Nanobody design against a Bacteroidales DNA alkylation repair enzyme

The starting design is a 118-residue nanobody that lies across a mostly helical face of a DNA alkylation repair enzyme from Bacteroidales. All structures, and all gains, losses and ties in binding, are computational estimates rather than measurements.

Target sequence: MDIPATIRKIKTELRLAMNGVASAYMRENGMNYKLNFGVELPRLRAIAAEFPADHDLAQALWKEDIRECKLLAAMLQPTGTFYPEIADIWVESMPNAEIAQHTVQNLFCRLPYASQKAYEWIASEDEMFQQCGYLILARLFMQGLRPNERSADEFLDQARTALHASLPVRRAAVSALQKYQTLDETAREAGEKILRETGI

Starting nanobody: QVQLVESGGGLVQAGGSLRLSCAASRSDISFLNMGWYRQAPGKQRELVADIFSRGIALYADSVKGRFTIARDNAKNTAYLQMNSLKPEDTAVYYCNAKEDDPDGTELWGQGTQVTVSS

Structure prediction before any mutation:
Amino acid sequence: MDIPATIRKIKTELRLAMNGVASAYMRENGMNYKLNFGVELPRLRAIAAEFPADHDLAQALWKEDIRECKLLAAMLQPTGTFYPEIADIWVESMPNAEIAQHTVQNLFCRLPYASQKAYEWIASEDEMFQQCGYLILARLFMQGLRPNERSADEFLDQARTALHASLPVRRAAVSALQKYQTLDETAREAGEKILRETGI
Amino acid sequence: QVQLVESGGGLVQAGGSLRLSCAASRSDISFLNMGWYRQAPGKQRELVADIFSRGIALYADSVKGRFTIARDNAKNTAYLQMNSLKPEDTAVYYCNAKEDDPDGTELWGQGTQVTVSS
């Protein structure tokens, strides 16, 4: 595959689908992208369907400082070649919560090591790592995946601290706690206790 | 098309109160997270408060204790009660509604001006 030519073709598709009004709203909301075409997600998924899932293509798209390229990167990245070290690198360069949410949904939560990384990341001091970790756990819990007792205790201990952190981390932690509470009555009671202790 | 319509903004003296409303016309908000953002001239839009579909509310540190977000799913409306207003609260306030699923619906209102005079 000619990666530079393929990226040029993708960028042409993005320009044809551009929505200037949506792009302006995103800039006003502090979504700090170098370039943002404002392409709607259904159209972006249609564009992704025109191209193969390919590691080299997805990595090159992620390196572009363009909103839609980063969204496409997560859609087109195969899980089998996305090693844990690459996941750390993508989070280090994560531009904002929008990309984090989509990258978790389209890629991170499907990784065979997703759970292990999520617990590693929520224990990090870095805010974006914590956000991505809680977003992964929220999706795993929503799927009904029950942590063992040790992992549950670790999640609850970390969440207790996160509820006093910055607003973006608090939001991610609350989202994960609400999904955790749906797993069974023990989980519901444990989550409720933490929210009550925090004053939520 | 679903629209969010904000109301309740205006001019108020410092220390005063206002209540903002955000009515949704065609979507059932019971499954949506609702939020209020504000944007002062020359600044980035910032989150002020949000309330999850199941009722948990979170606040920016700058407004905690003074502002209260609430939802009334029967009326398809979210509210922001703003007490002890300060001149630095002056901004255009925007309502936001979105699903937990990032591919899902996200809606914005057109904004309502709040001006707090000293």
């Amino acid at each position: 595959m000619d990666i530079p030519a393929t990226i040029r073709k993708i960028k042409t598709e993005l320009r044809l689908a551009m929505n200037g009004v949506a792009s302006a709203y995103m800039r006003e909301n502090g979504m700090n992208y170098k370039l943002n075409f404002g392409v709607e997600l259904p159209r972006l998924r249609a564009i992704a369907a025109e191209f193969p899932a390919d590691h080299d293509l997805a990595q090159a798209l992620w390196k572009e400082d363009i909103r839609e390229c980063k969204l496409l990167a997560a859609m087109l990245q195969p899980t089998g070649t996305f090693y844990p070290e690459i996941a750390d690198i993508w989070v280090e360069s994560m531009p904002n919560a929008e990309i984090a949410q989509h990258t978790v949904q389209n890629l991170f939560c499907r990784l065979p090591y997703a759970s292990q990384k999520a617990y590693e990341w929520i224990a990090s001091e870095d805010e974006m790592f914590q956000q991505c970790g809680y977003l992964i756990l929220a999706r795993l819990f929503m799927q009904g995946l029950r942590p063992n007792e040790r992992s549950a205790d670790e999640f609850l201990d970390q969440a207790r601290t996160a509820l006093h952190a910055s607003l973006p981390v608090r939001r991610a932690a609350v989202s994960a706690l609400q999904k955790y509470q749906t797993l069974d009555e023990t989980a519901r009671e444990a989550g409720e206790k933490i929210l009550r202790e925090t004053g939520i | 098309q679903v629209q969010l319509v904000e109301s309740g903004g205006g001019l108020v003296q410092a220390g005063g109160s206002l209540r903002l409303s955000c009515a949704a016309s065609r979507s059932d908000i019971s499954f949506l997270n609702m939020g209020w953002y504000r944007q002062a001239p020359g600044k980035q839009r910032e989150l002020v408060a949000d309330i999850f579909s199941r009722g948990i509310a979170l606040y920016a540190d700058s407004v905690k204790g003074r502002f209260t977000i609430a939802r009334d799913n029967a009326k398809n409306t979210a509210y922001l009660q703003m007490n002890s207003l300060k001149p630095e609260d002056t901004a255009v306030y925007y309502c936001n509604a979105k699903e937990d699923d990032p591919d899902g619906t996200e809606l914005w209102g057109q904004g309502t001006q709040v001006t707090v005079s000293s």

Numbering is sequential along each chain, without an antibody scheme. The binder's CDR2 residues F52, I56 and L58 surround the target's V174, while binder D50 and D61 form salt bridges with target R171 and R170. In CDR3, D100 pairs with target K179, P102 rests against target Q101, H102 and Q105, and D103 pairs with target R45. The binder's framework also reaches target E28 to G30. Each trial mutates the current lead, initially this design, and is compared with it.

Trial 1 makes K98Y/P102R/D103E, and predicted binding stays put. Y98 removes a positive charge near target R171 but only grazes that residue. R102 gives up the proline's contacts, while E103 keeps the salt bridge to target R45. Gains and losses may cancel, and the lead is unchanged.

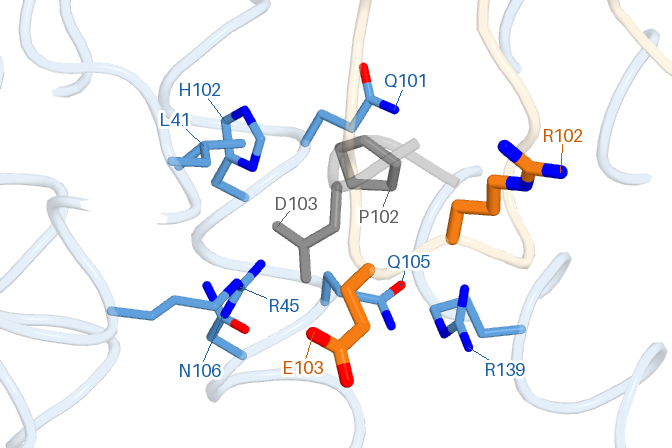
D103E and P102R near target R45, H102 and Q105, with old side chains gray, new ones orange and target residues blue. The close-ups each come from a single predicted structure, whose polar contacts are dashed; the discussion ignores those that don't recur across predictions.

In trial 2, the F52H/R54Y/K98G variant looks like a far worse binder in the prediction. F52 had covered target R171, V174, S175 and Q178, and R54 had hydrogen-bonded to the Q178 backbone. A more polar ring at 52 may suit that patch poorly, but the variant has no reliable placement, and no single mutation can be blamed.

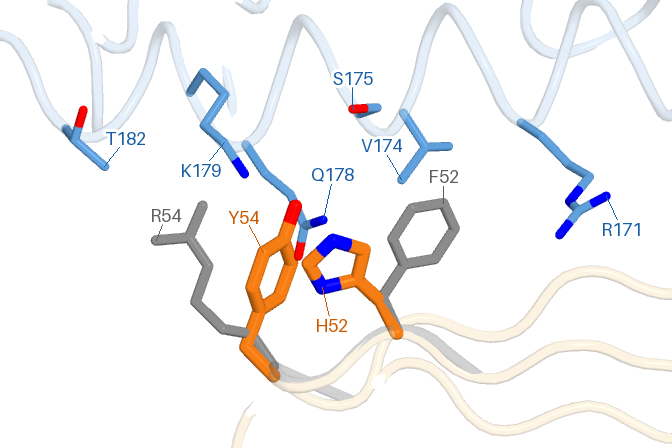
R54Y and F52H laid onto the earlier pose, near target R171, V174 and Q178.

Once trial 3 introduces L58V, the modelled interaction is essentially unaltered. The shorter valine loses the leucine's contacts with target R170 and R171 but still meets L167 and V174. That hydrophobic contact seems sufficient here, though the lead keeps leucine.

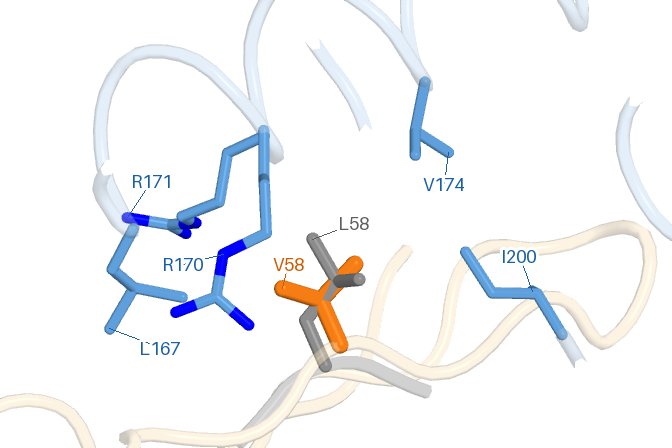
L58V beside target L167, R170, R171 and V174.

The predicted effect of T105I in trial 4 is neutral. Neither threonine nor isoleucine at this CDR3 position makes lasting contact with the target, so the added hydrophobicity has no evident partner. T105 stays.

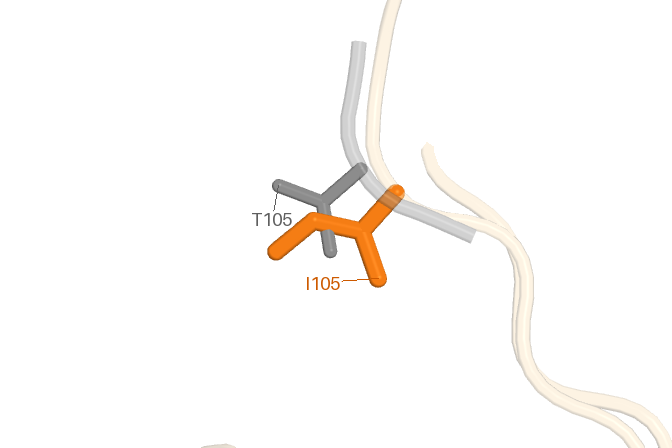
T105I, with no target residue close enough to draw.

With R54S/Y59S in trial 5, predicted binding goes up. S54 hydrogen-bonds to target Q178, whose backbone the arginine had bonded. Position 59 holds target R170 through its own backbone, which serine preserves. Elsewhere, binder L58 gains target I200 and binder K64 no longer sits near R170. Less positive charge against this basic surface may help, although the two mutations are not separated. Both enter the current lead.

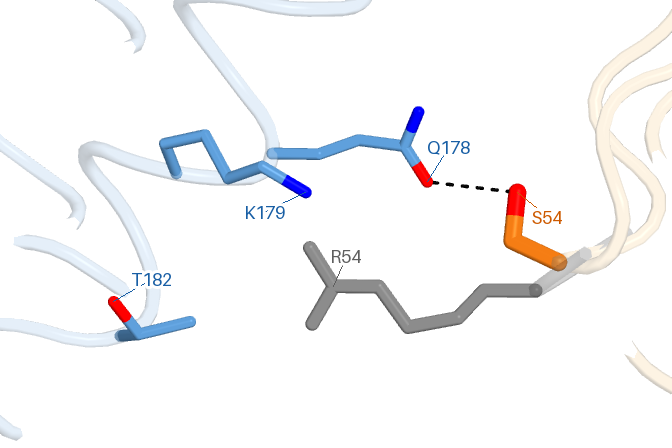
R54S near target Q178, K179 and T182.

In trial 6, F52R looks like a worse binder than the current lead in the prediction. The phenylalanine had lain against target R171, V174 and S175. The nanobody now adopts a different pose, with R52 forming a salt bridge to target E40 and touching P42. A positive charge probably fits badly in the original site beside R171.

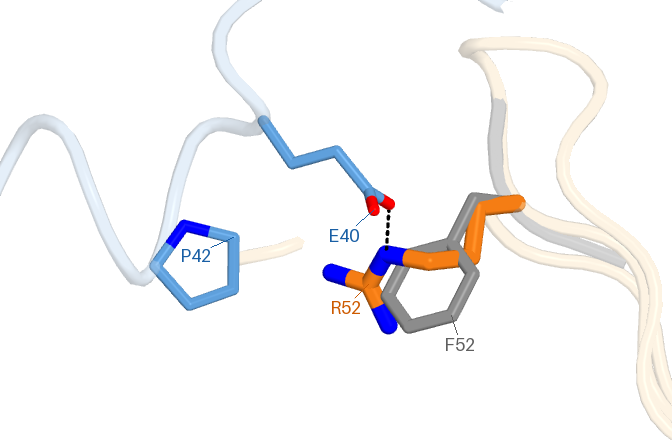
F52R near target E40 and P42, with the old binder laid onto the new pose.

Once trial 7 introduces F52W/D103P, the modelled interaction weakens sharply. W52 keeps target R171 and V174 but loses S175. P103 touches target Q101, H102 and Q105, yet cannot replace the aspartate's salt bridge to R45 or its hydrogen bonds. Binder D101 also takes over target K179 from D100, suggesting a shifted loop. Either mutation could be responsible.

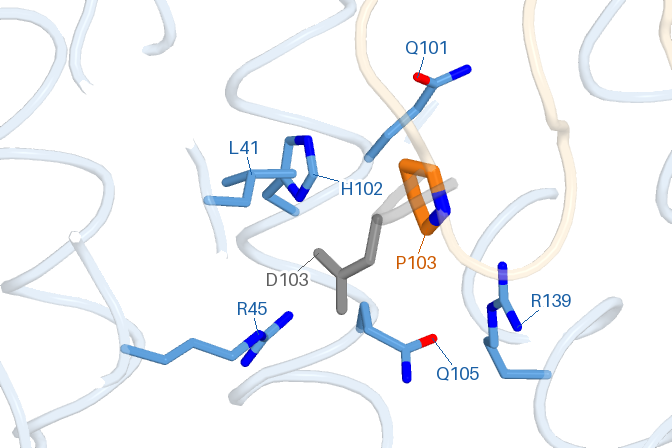
D103P among target R45, Q101, H102 and Q105.

The predicted effect of L58E/D100L/D103S in trial 8 is strongly detrimental, and no dependable pose emerges. The mutations put a charge where leucine met target L167, V174 and I200, and remove the acids that paired with target K179 and R45. Their separate costs are unknown.

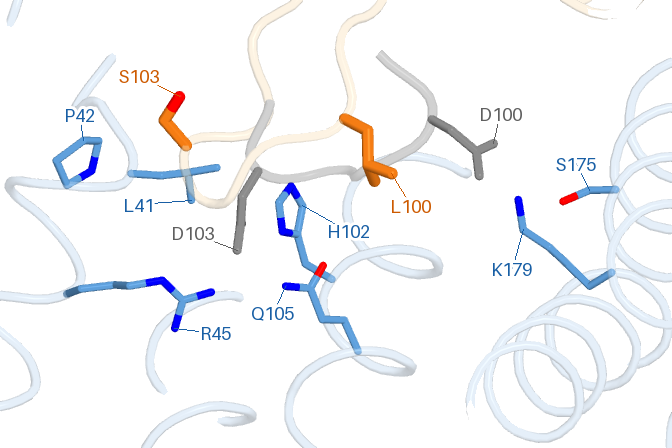
D100L and D103S laid onto the earlier pose, near target R45, Q105 and K179.

With N33D/D103S/E106N in trial 9, predicted binding goes up. CDR1 position 33, previously without a steady partner, gains a salt bridge to target R171. S103 trades the salt bridge with target R45 for a hydrogen bond and still bonds to Q105, while N106 loses only a glancing contact with target M31. The new charge pair is a plausible source of the gain, but is not isolated. All three mutations join the current lead.

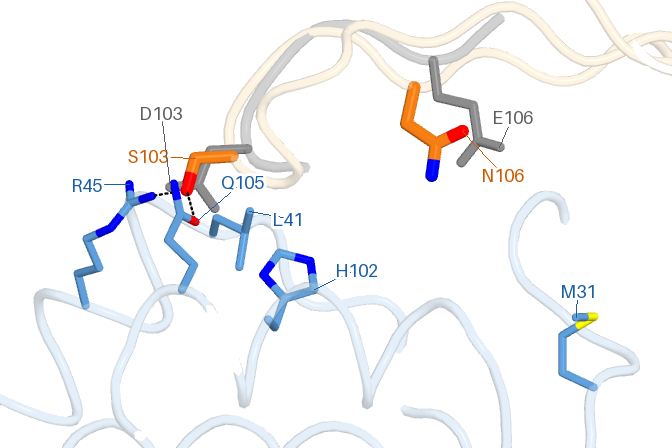
D103S and E106N near target M31, R45 and Q105.

In trial 10, D33N/D100E/S103I is predicted to be a far worse binder. Reverting position 33 removes its salt bridge to target R171, and I103 touches target Q105 without the serine's hydrogen bonds to it and R45. E100 keeps target K179 and adds a hydrogen bond to S175, so the polar losses at 33 and 103 seem the likelier causes.

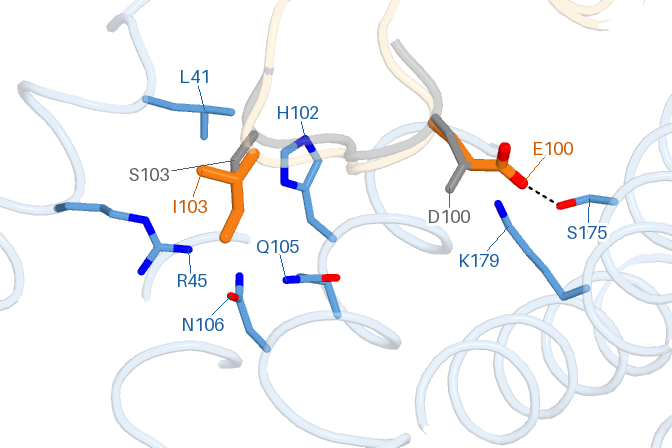
S103I and D100E near target R45, Q105, S175 and K179.

Once trial 11 introduces L58A, the modelled interaction weakens greatly, leaving no trustworthy pose. Leucine had spanned target L167, R170, R171, V174 and I200. Since valine was tolerated in the starting design, the likely explanation is that this site needs a minimum of hydrophobic bulk, which alanine lacks.

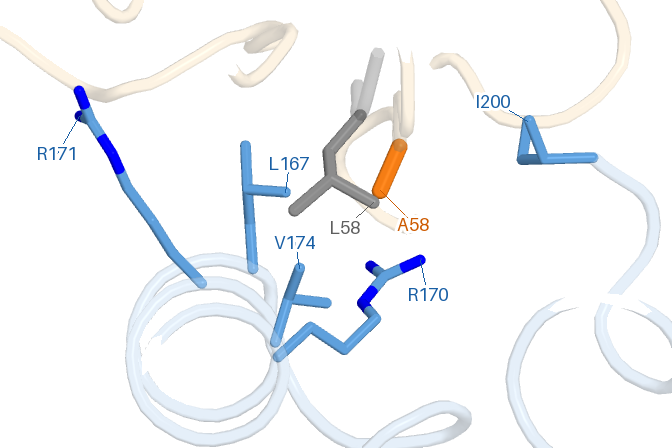
L58A facing target L167, R170, R171, V174 and I200.

The predicted effect of I56F/D100L in trial 12 is strongly unfavorable, and the binder cannot be placed with confidence. A phenyl ring may crowd the space isoleucine filled between target V174, Q178 and I200, and leucine cannot pair with target K179. D100L also featured in trial 8, but neither trial isolates it.

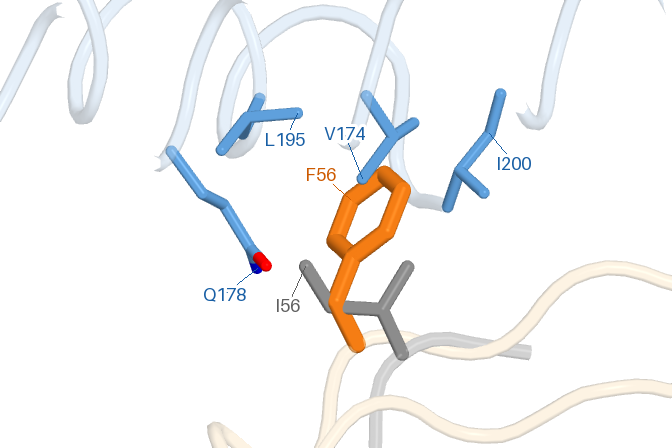
I56F beside target V174, Q178, L195 and I200.

With F52P/P102L/S103Y in trial 13, predicted binding drops steeply and the pose becomes uncertain. Proline removes the ring that covered target R171, V174 and S175. In CDR3, leucine replaces the rigid proline against target Q101, H102 and Q105, and tyrosine puts bulk where serine bonded to target R45 and Q105. Any of these could disrupt the fit.

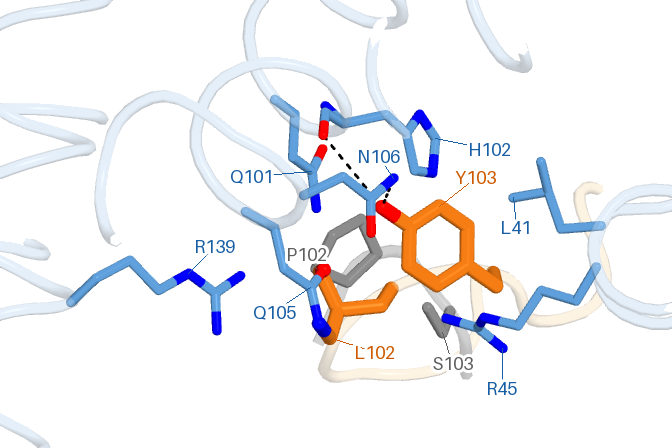
P102L and S103Y near target R45, Q101, H102 and Q105.

In trial 14, S30R looks neither better nor worse than the current lead in the prediction. This CDR1 position has no persistent target contact with either side chain. A hydrogen bond between binder Q44 and target N32 disappears without apparent cost. The lead keeps S30.

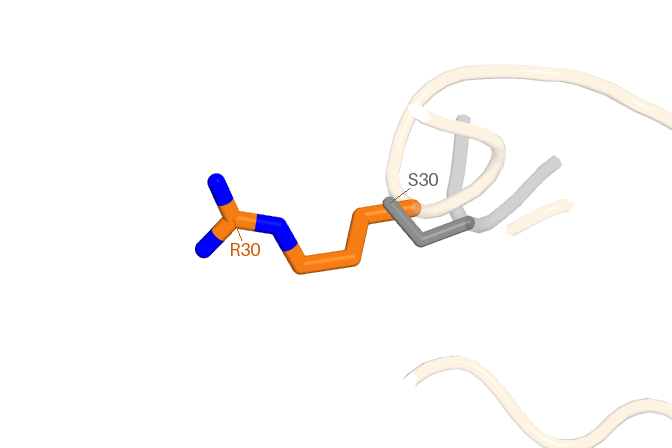
S30R, with no target residue close enough to draw.

Once trial 15 introduces F52I/S103K, the modelled interaction weakens severely, with no credible pose. Isoleucine is hydrophobic but lacks the flat face that lay against target R171 and V174. Lysine brings a positive charge to where serine bonded to target R45. Both are plausible liabilities.

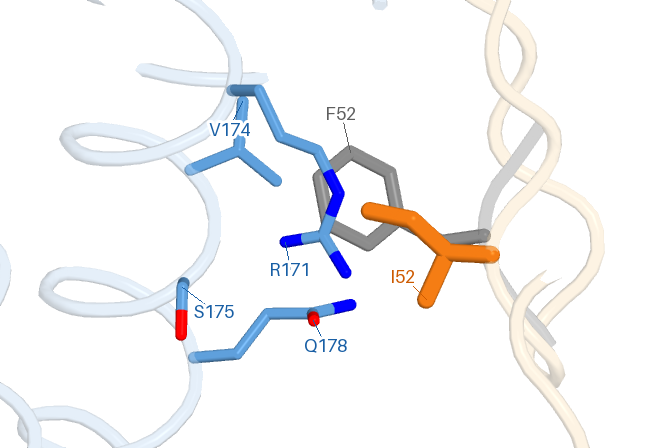
F52I near target R171, V174, S175 and Q178.

The predicted effect of D50Y in trial 16 is favorable. Tyrosine gives up the aspartate's salt bridge to target R171 but still lies against that residue. Binder Y37 gains a hydrogen bond to R171 and binder L47 gains contact with it, while the D33 salt bridge and the like-charge approach of binder K98 both disappear. Enclosing the arginine with aromatic and aliphatic groups apparently outweighs the lost charge pairs. D50Y joins the current lead.

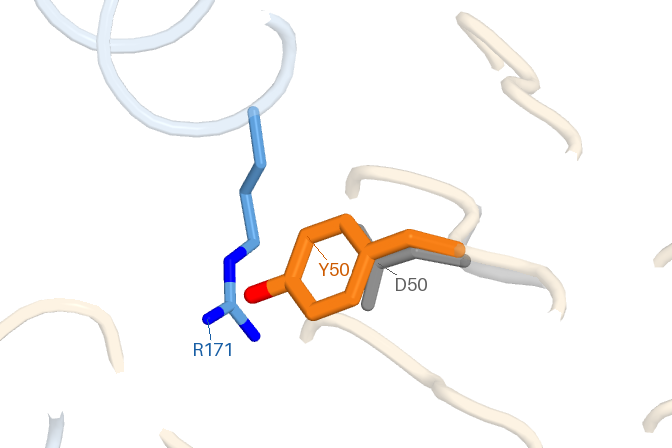
D50Y beside target R171.

With F52M/P102V in trial 17, predicted binding falls sharply. M52 keeps target R171 and V174 but loses S175. V102 retains the proline's partners and adds a backbone hydrogen bond to target Q105, while binder S103 loses its own bond to Q105. These modest contact changes do not explain so large a drop.

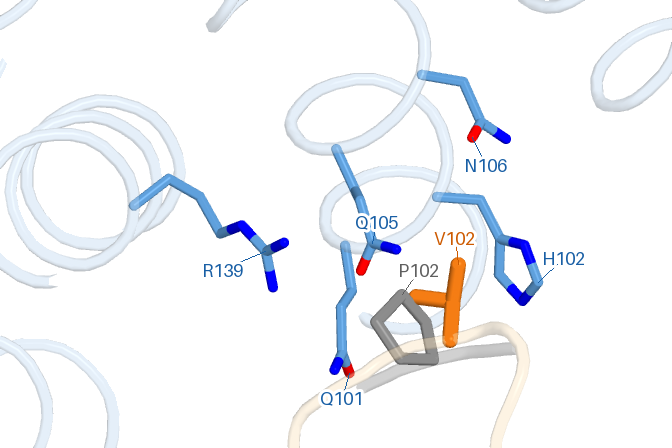
P102V against target Q101, H102 and Q105.

The best design overall is the trial 16 variant, carrying N33D/D50Y/R54S/Y59S/D103S/E106N. It has a confidently modelled interface and is predicted to bind far better than the starting nanobody.

Final nanobody: QVQLVESGGGLVQAGGSLRLSCAASRSDISFLDMGWYRQAPGKQRELVAYIFSSGIALSADSVKGRFTIARDNAKNTAYLQMNSLKPEDTAVYYCNAKEDDPSGTNLWGQGTQVTVSS

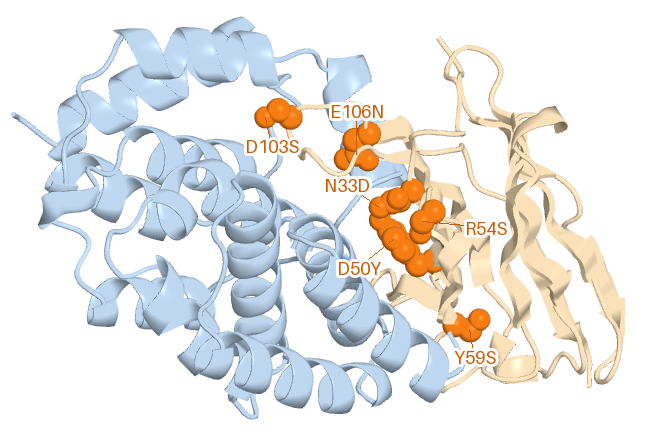
The final complex, with the target pale blue, the binder pale orange and side chains that differ from the start as orange spheres.

The predictions favor a binder that covers target L167, R171, V174 and I200 with closely fitting nonpolar and aromatic groups. That means tyrosine at 50, supported by Y37 and L47, phenylalanine at 52, isoleucine at 56, and leucine or possibly valine at 58. Every variant replacing F52 fares worse, though only F52R is tested alone.

Around that patch, the predictions favor acidic or small polar residues. Binder D61 pairs with target R170 and D100 with target R139 and K179, while S54 bonds to target Q178 and S103 to target R45 and Q105. Position 103 also accommodates an acid, and P102 sits beside it in every lead. Mutations at the non-contacting binder positions 30 and 105 bring no predicted gain. The clearest things to avoid are arginine at 52 and alanine at 58. On the weaker evidence of combined mutations, so are losing the acid at 100 and placing a nonpolar, bulky or positive side chain at 103.